# Editing a minibinder against a ureidoglycine aminohydrolase cupin protein

A tryptophan lies among the greasy strand residues of this binding site, with charged side chains and prolines in the nearby helices and loops. The target is an (S)-ureidoglycine aminohydrolase cupin domain-containing protein from Hyphomicrobiales, and the starting design is a helical minibinder of 94 residues.

Target sequence: MTLHRLDPSAAEPIIEPVAADRVLAGAPQTIVRVTYDAPAERLCAGEWEAGVGTWRVSYEEWEYCLVTAGRCIVTGDDGTRIEAGPGDSFVLEPGFSGTWEVVEPMRKHWVIRTP

Starting binder: DEEARYRALGGSDDPADRRRFVDLYAERLSRLLPAASRAELKAGLRALFQGRRSNLDAFLAFAAARVSPSRKREALREIMVAFYYIRIPQILRR

A model of the two together, with the target as the first chain:
Amino acid sequence: MTLHRLDPSAAEPIIEPVAADRVLAGAPQTIVRVTYDAPAERLCAGEWEAGVGTWRVSYEEWEYCLVTAGRCIVTGDDGTRIEAGPGDSFVLEPGFSGTWEVVEPMRKHWVIRTP
Amino acid sequence: DEEARYRALGGSDDPADRRRFVDLYAERLSRLLPAASRAELKAGLRALFQGRRSNLDAFLAFAAARVSPSRKREALREIMVAFYYIRIPQILRR
């Protein structure tokens, strides 16, 4: 089958606090729902939610993000900065390191690919 | 289901599950890389758990040097898929 409906409501949530050693502010928790998982293509997609907080991130993978609710600010260690709200999209490339700040409880759709 | 098993074992934090993943996946790779010893394949797979791109690149180079040209794309793809199974749970917990 080459056409797939993605249904977050059918996915088991993965609920995790952000690891304390990466947290800079707040006590953020994430909820991840995987809706597409294709190991042969090294692709995974789904929905993600997070509460208010700020934490450090480091990317080994490629990621596309589409914000569907809330607001975040993503800042690279090189000083680049994106603020995103509903309808905004962006890409994080392998090697990105910096911070995610969730300003309003947010939701995004995402696609990742491992090297 | 073989994919479900690889997903469960490769993504586990339990050392016993990781050892079992390495054993099972090394057998899978040995069919594509008969010129590599089982011990060499297991060592390459173990290094992927560190999540470093350089370990993946090193294992890909090792395999490329030991595979027939007709099997190269398949062998390298299977190694990259092993990296996926190992790393996805950590990435999702980020």

All structures and changes in binding here are computed, not measured. Each step edits the template, meaning the best binder so far. Residues belong to the binder unless marked as the target's.

## 1. Tyr84 to Lys

Changing Tyr84 to Lys scores far below the template. From helix 5, the tyrosine lies against target Asp37, Pro39, Arg42, Leu43 and Cys44, and hydrogen-bonds to the target's Asp37 and Leu43 backbone. The variant has no reliable predicted pose, suggesting that a flexible, charged chain cannot replace the ring and hydroxyl.

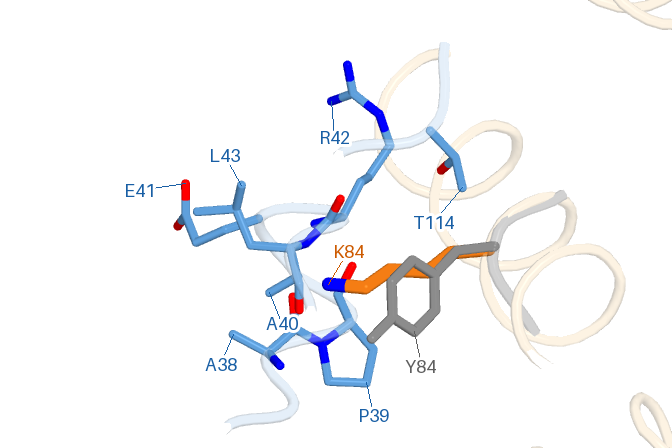
Tyr84 to Lys is overlaid on the earlier pose, with the old side chain gray, the new one orange, and target residues including Pro39, Arg42 and Leu43 blue. The close-ups each come from a single predicted structure, whose polar contacts are dashed; the discussion ignores those that don't recur across predictions.

## 2. Arg53 to Leu, Ile91 to Val, Arg94 to His

Together, Arg53 to Leu, Ile91 to Val and Arg94 to His score far below the template. Originally, Arg53 touches target Pro115, Ile91 touches target Glu61, and the terminal Arg94 forms salt bridges with target Glu61 and Glu63. Losing that charge may matter, but the variant cannot be placed confidently and no edit is isolated.

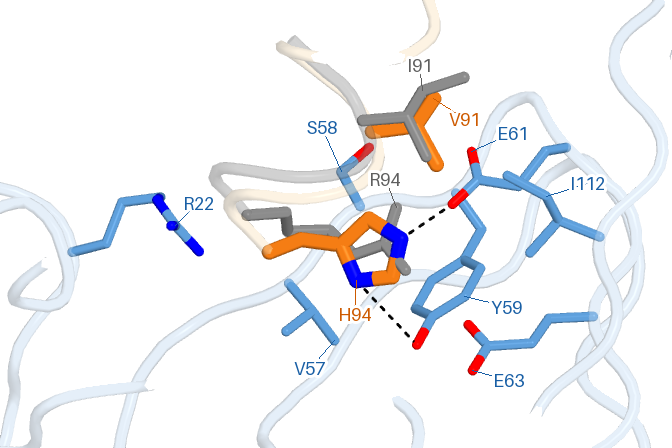
Arg94 to His and Ile91 to Val appear with target Arg22, Tyr59, Glu61 and Glu63.

## 3. Tyr84 to Leu

With Tyr84 to Leu, the design falls far below the template, and its pose is uncertain. Leucine is hydrophobic but offers neither a flat ring nor a hydroxyl for target Asp37 and Leu43, so greasiness alone seems insufficient.

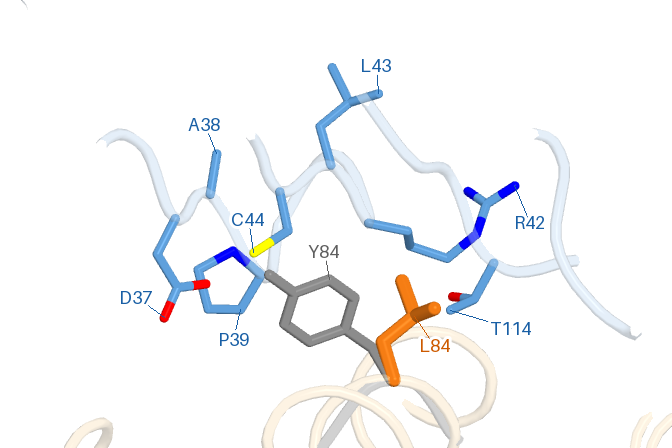
Tyr84 to Leu is overlaid on the earlier pose beside target Asp37, Pro39 and Leu43.

## 4. Arg20 to Glu

The edit Arg20 to Glu scores above the template and is carried forward. Neither side chain makes a lasting target contact from this helix 2 position. Elsewhere, Arg7 gains packing against target Pro39 and Arg87 against target Glu60. Any effect of the charge reversal is presumably indirect.

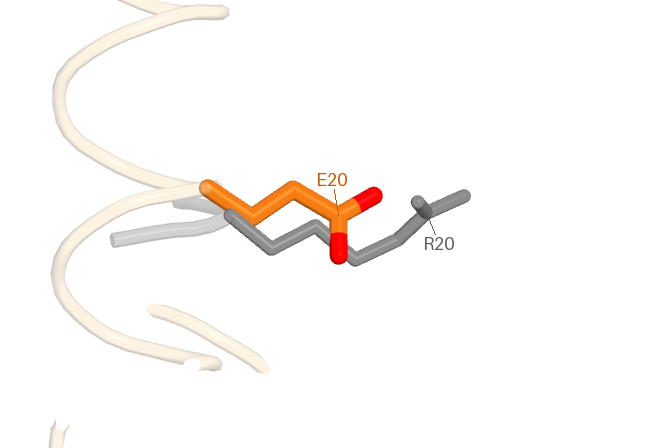
Arg20 to Glu is shown with no target residue near enough to draw.

## 5. Met80 to Leu

Changing Met80 to Leu puts the design far below the template. Methionine on helix 5 spans target Arg42 and Pro115, whereas leucine reaches only the arginine. The packing gained in step 4 also disappears, along with a hydrogen bond from Arg77 to the backbone of target Ala40. A shorter, branched chain may lack the necessary reach.

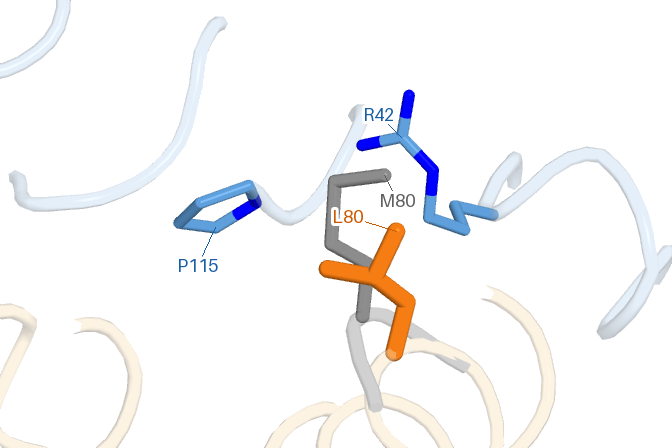
Met80 to Leu appears with target Arg42 and Pro115.

## 6. Arg53 to Leu

On its own, Arg53 to Leu scores about level with the template and is not kept. This helix 4 position still touches target Pro115 and adds target Glu60, while Phe83 picks up target Thr114. The positive charge looks dispensable, so the drop in step 2 probably involves the other edits.

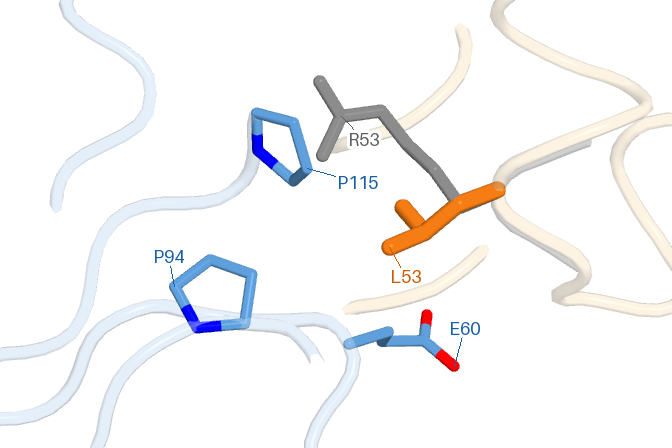
Arg53 to Leu is drawn beside target Glu60, Pro94 and Pro115.

## 7. Val81 to Arg, Tyr84 to Arg, Ile88 to Tyr

The combination of Val81 to Arg, Tyr84 to Arg and Ile88 to Tyr scores far below the template, without a dependable pose. Val81 only grazes the target, but Ile88 nestles against target Cys44, Ile112 and Thr114, where a ring might be crowded. Given steps 1 and 3, removing Tyr84 could be enough, though the effects cannot be separated.

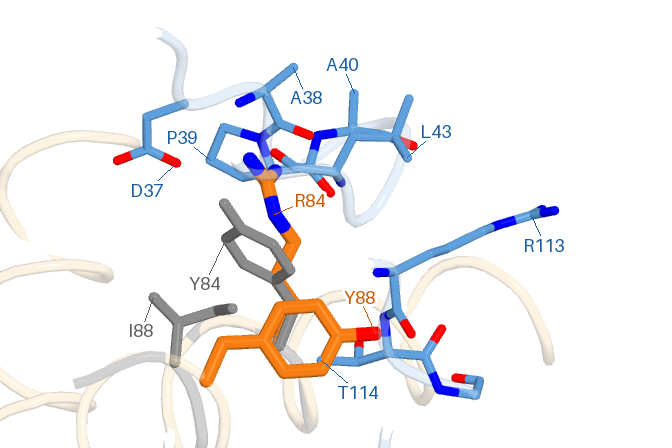
Tyr84 to Arg and Ile88 to Tyr are overlaid on the earlier pose near target Asp37, Pro39, Leu43 and Thr114.

## 8. Leu56 to Val, Arg87 to Glu, Leu92 to Phe

A variant carrying Leu56 to Val, Arg87 to Glu and Leu92 to Phe lands far below the template. Beforehand, Leu56 touches target Pro115, Arg87 pairs with target Glu60, and Leu92 rests on target Val32, Cys44 and Trp110. Repulsion between glutamates and crowding by the new ring are both plausible, but no trustworthy pose distinguishes them.

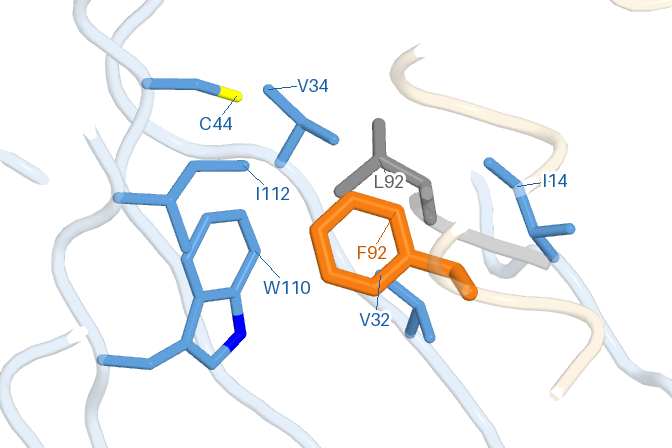
Leu92 to Phe is shown among target Val32, Cys44, Trp110 and Ile112.

## 9. Tyr84 to Phe

The edit Tyr84 to Phe scores far below the template. The ring still lies against target Pro39, Arg42, Leu43 and Cys44, but the hydrogen bonds to target Asp37 and Leu43 are gone. Arg87 switches from target Glu60 to Glu61, and Ile88 loses target Ile112. Because only the hydroxyl is removed, its bonds probably help hold helix 5 in place.

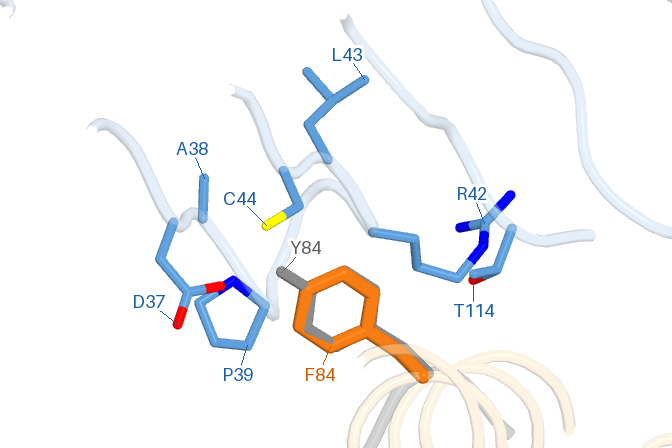
Tyr84 to Phe appears with target Asp37, Pro39, Arg42 and Leu43.

## 10. Met80 to Phe, Leu92 to Tyr, Arg94 to Glu

Combining Met80 to Phe, Leu92 to Tyr and Arg94 to Glu leaves the design far below the template, with its placement unresolved. Rigid rings replace the side chains facing target Pro115 and Trp110, and an acid replaces the partner of target Glu61 and Glu63. Poor fit, charge repulsion or both could be responsible.

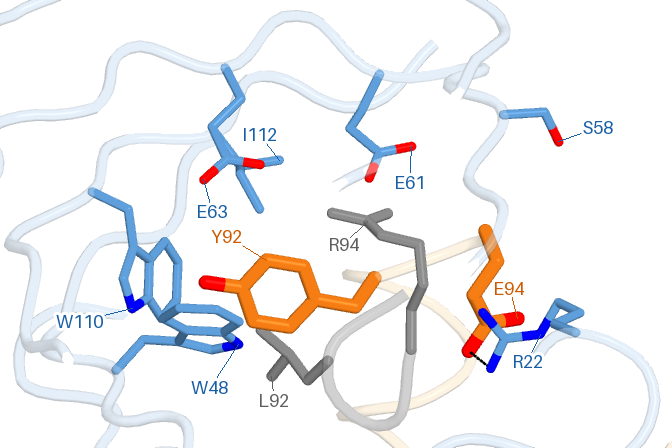
Leu92 to Tyr and Arg94 to Glu are drawn with target Arg22, Glu61, Glu63 and Trp110.

## 11. Gly10 to Ala, Ala39 to Glu, Phe83 to Trp

Together, Gly10 to Ala, Ala39 to Glu and Phe83 to Trp score above the template, and all three are kept. Positions 10 and 39, in helices 1 and 3, have no persistent target contact before or after. Phe83 rests on target Pro115, whereas tryptophan only brushes target Glu60, Thr114 and Pro115. Arg7, Leu56 and Tyr84 each lose some packing, so the contacts do not explain the gain. Alanine may steady its helix, but no single edit can be credited.

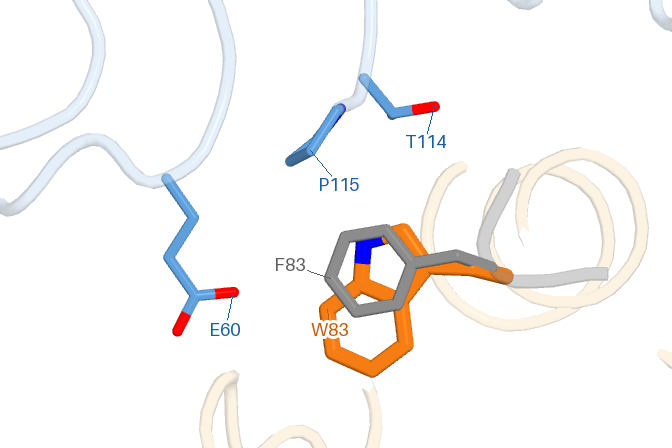
Phe83 to Trp is shown beside target Glu60, Thr114 and Pro115.

## 12. Glu3 to Arg, Arg7 to Lys, Leu92 to Gly

With Glu3 to Arg, Arg7 to Lys and Leu92 to Gly, the design scores far below the template and has no convincing pose. In the template, helix 1 sets Glu3 against target Pro39 and pairs Arg7 with target Asp37. Leu92 covers target Ile14, Val32 and Trp110. Glycine would strip away that cover and could loosen helix 5, although the other edits may contribute.

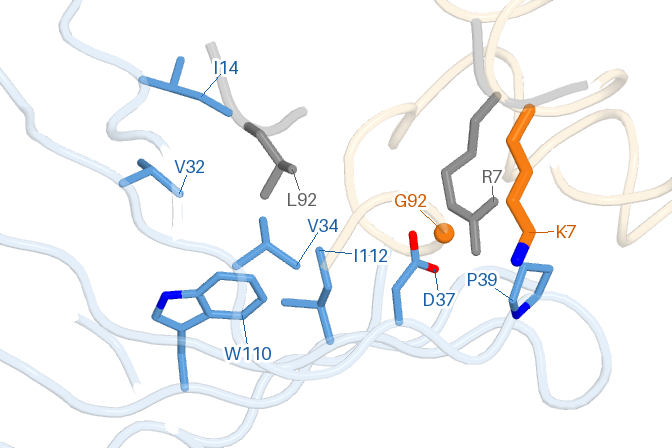
Leu92 to Gly and Arg7 to Lys are overlaid on the earlier pose with target Ile14, Val32, Asp37 and Trp110.

## 13. Arg53 to Trp

Changing Arg53 to Trp scores below the template. Tryptophan keeps target Pro115 and adds target Glu60 and Pro94, but Met80 loses target Pro115 and Val81 loses target Arg42. Since leucine is tolerated here, the larger ring may be gaining its contacts at the expense of helix 5.

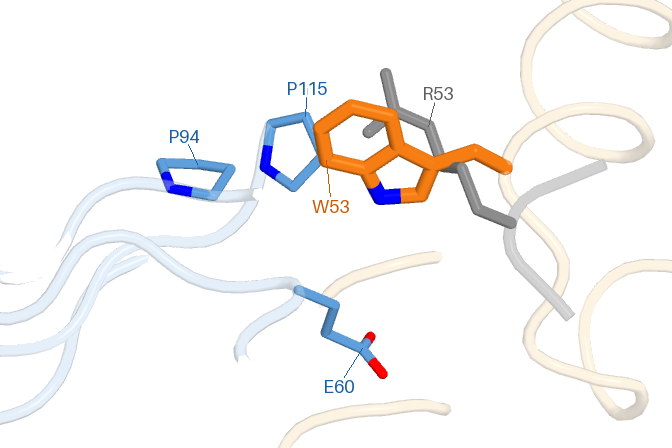
Arg53 to Trp appears with target Glu60, Pro94 and Pro115.

## 14. Tyr84 to Phe

Repeated on the current template, Tyr84 to Phe again scores far below it, this time without a reliable pose. The same outcome in two backgrounds strengthens the inference that the hydroxyl's bonds to target Asp37 and Leu43 anchor the interface.

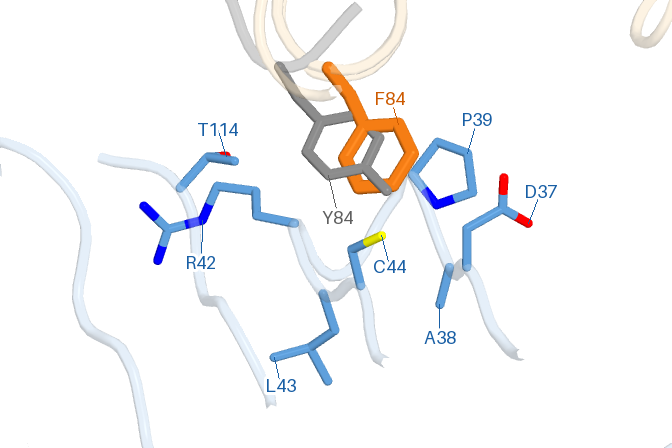
Tyr84 to Phe is drawn among target Asp37, Arg42, Leu43 and Cys44.

## 15. Gly51 to Asp

The edit Gly51 to Asp comes in below the template. This loop glycine only skims target Glu60, and aspartate puts a second negative charge close to that acid. Repulsion is the likely cost, though the loop may also favor glycine's flexibility.

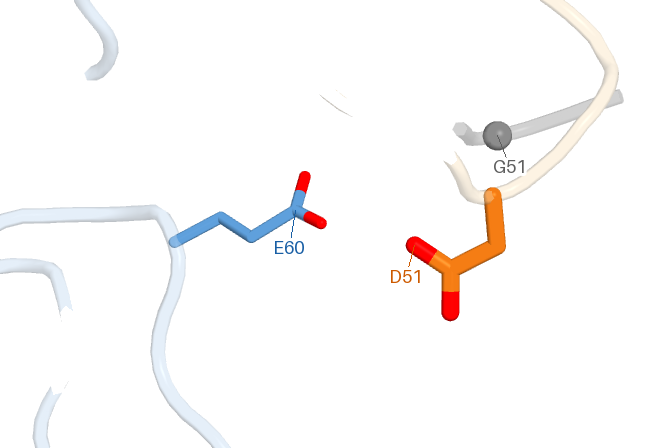
Gly51 to Asp is shown next to target Glu60.

## 16. Ile91 to Tyr, Leu92 to Trp, Arg94 to Tyr

As a group, Ile91 to Tyr, Leu92 to Trp and Arg94 to Tyr score far below the template. Before editing, Ile91 touches target Glu61, Arg94 forms a salt bridge with it, and Leu92 fits against the patch around target Trp110. Three large rings may be too bulky here, and the charge pair is removed, but the pose is too uncertain to assign blame.

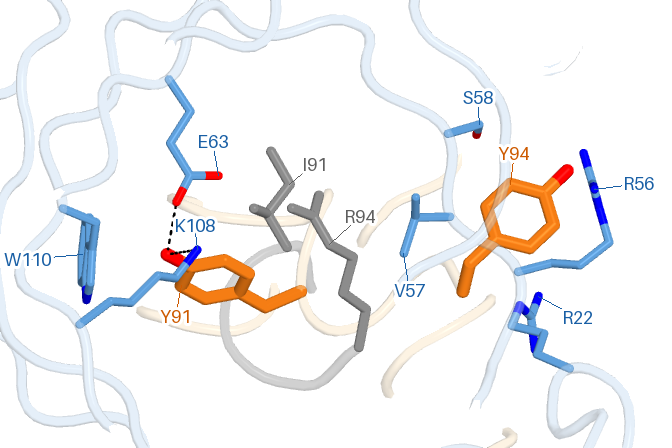
Ile91 to Tyr and Arg94 to Tyr appear with target Arg22, Glu63 and Trp110.

## 17. Met80 to Arg

With Met80 to Arg, the design scores above the template and replaces it. Arginine keeps contact with both target Arg42 and Pro115, despite bringing like charges together. Arg7 gains a hydrogen bond to the backbone of target Asp37, Leu56 regains target Pro115 and Tyr84 regains target Cys44, while Val81 loses target Arg42. Set beside the leucine result, this suggests that length and flexibility matter more here than charge.

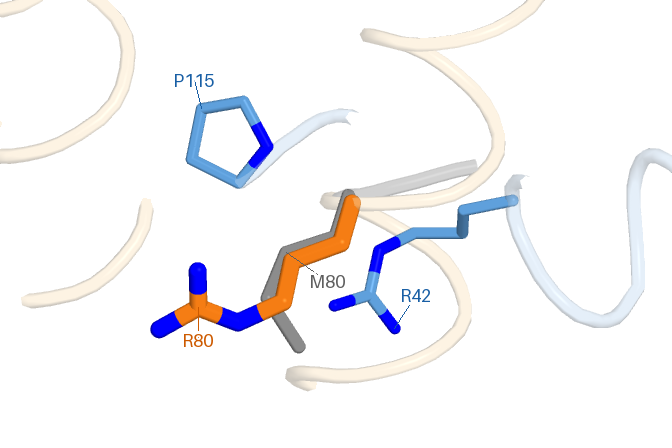
Met80 to Arg is drawn with target Arg42 and Pro115.

## The resulting design

The best design carries Gly10 to Ala, Arg20 to Glu, Ala39 to Glu, Met80 to Arg and Phe83 to Trp. It scores far above the start and has a confidently predicted interface, in which Trp83 now hydrogen-bonds to target Glu60.

Final binder: DEEARYRALAGSDDPADRREFVDLYAERLSRLLPAASREELKAGLRALFQGRRSNLDAFLAFAAARVSPSRKREALREIRVAWYYIRIPQILRR

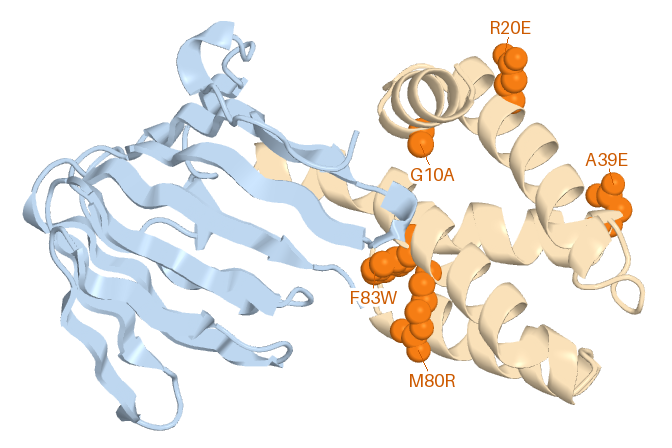
The final complex shows the target in pale blue and the binder in pale orange, with side chains that differ from the start as orange spheres.

## What this target wants

The predictions favor an interface carried by helix 5, above all by tyrosine at position 84, whose ring packs while its hydroxyl bonds to the target's Asp37 and Leu43 backbone. Position 80 suits a long, flexible chain spanning target Arg42 and Pro115, with arginine preferred over methionine.

The favored designs also keep aliphatic Ile88 and Leu92 on the target's hydrophobic strands, Arg7 beside target Asp37, and Arg87, Ile91 and Arg94 toward the end of the chain. These positions change only in groups, so their individual needs are less certain, as is the benefit of Trp83.

The predictions argue against replacing Tyr84, even with phenylalanine, and against leucine at 80, tryptophan at 53, acids near target Glu60, and a cluster of aromatic rings at the binder's C-terminus.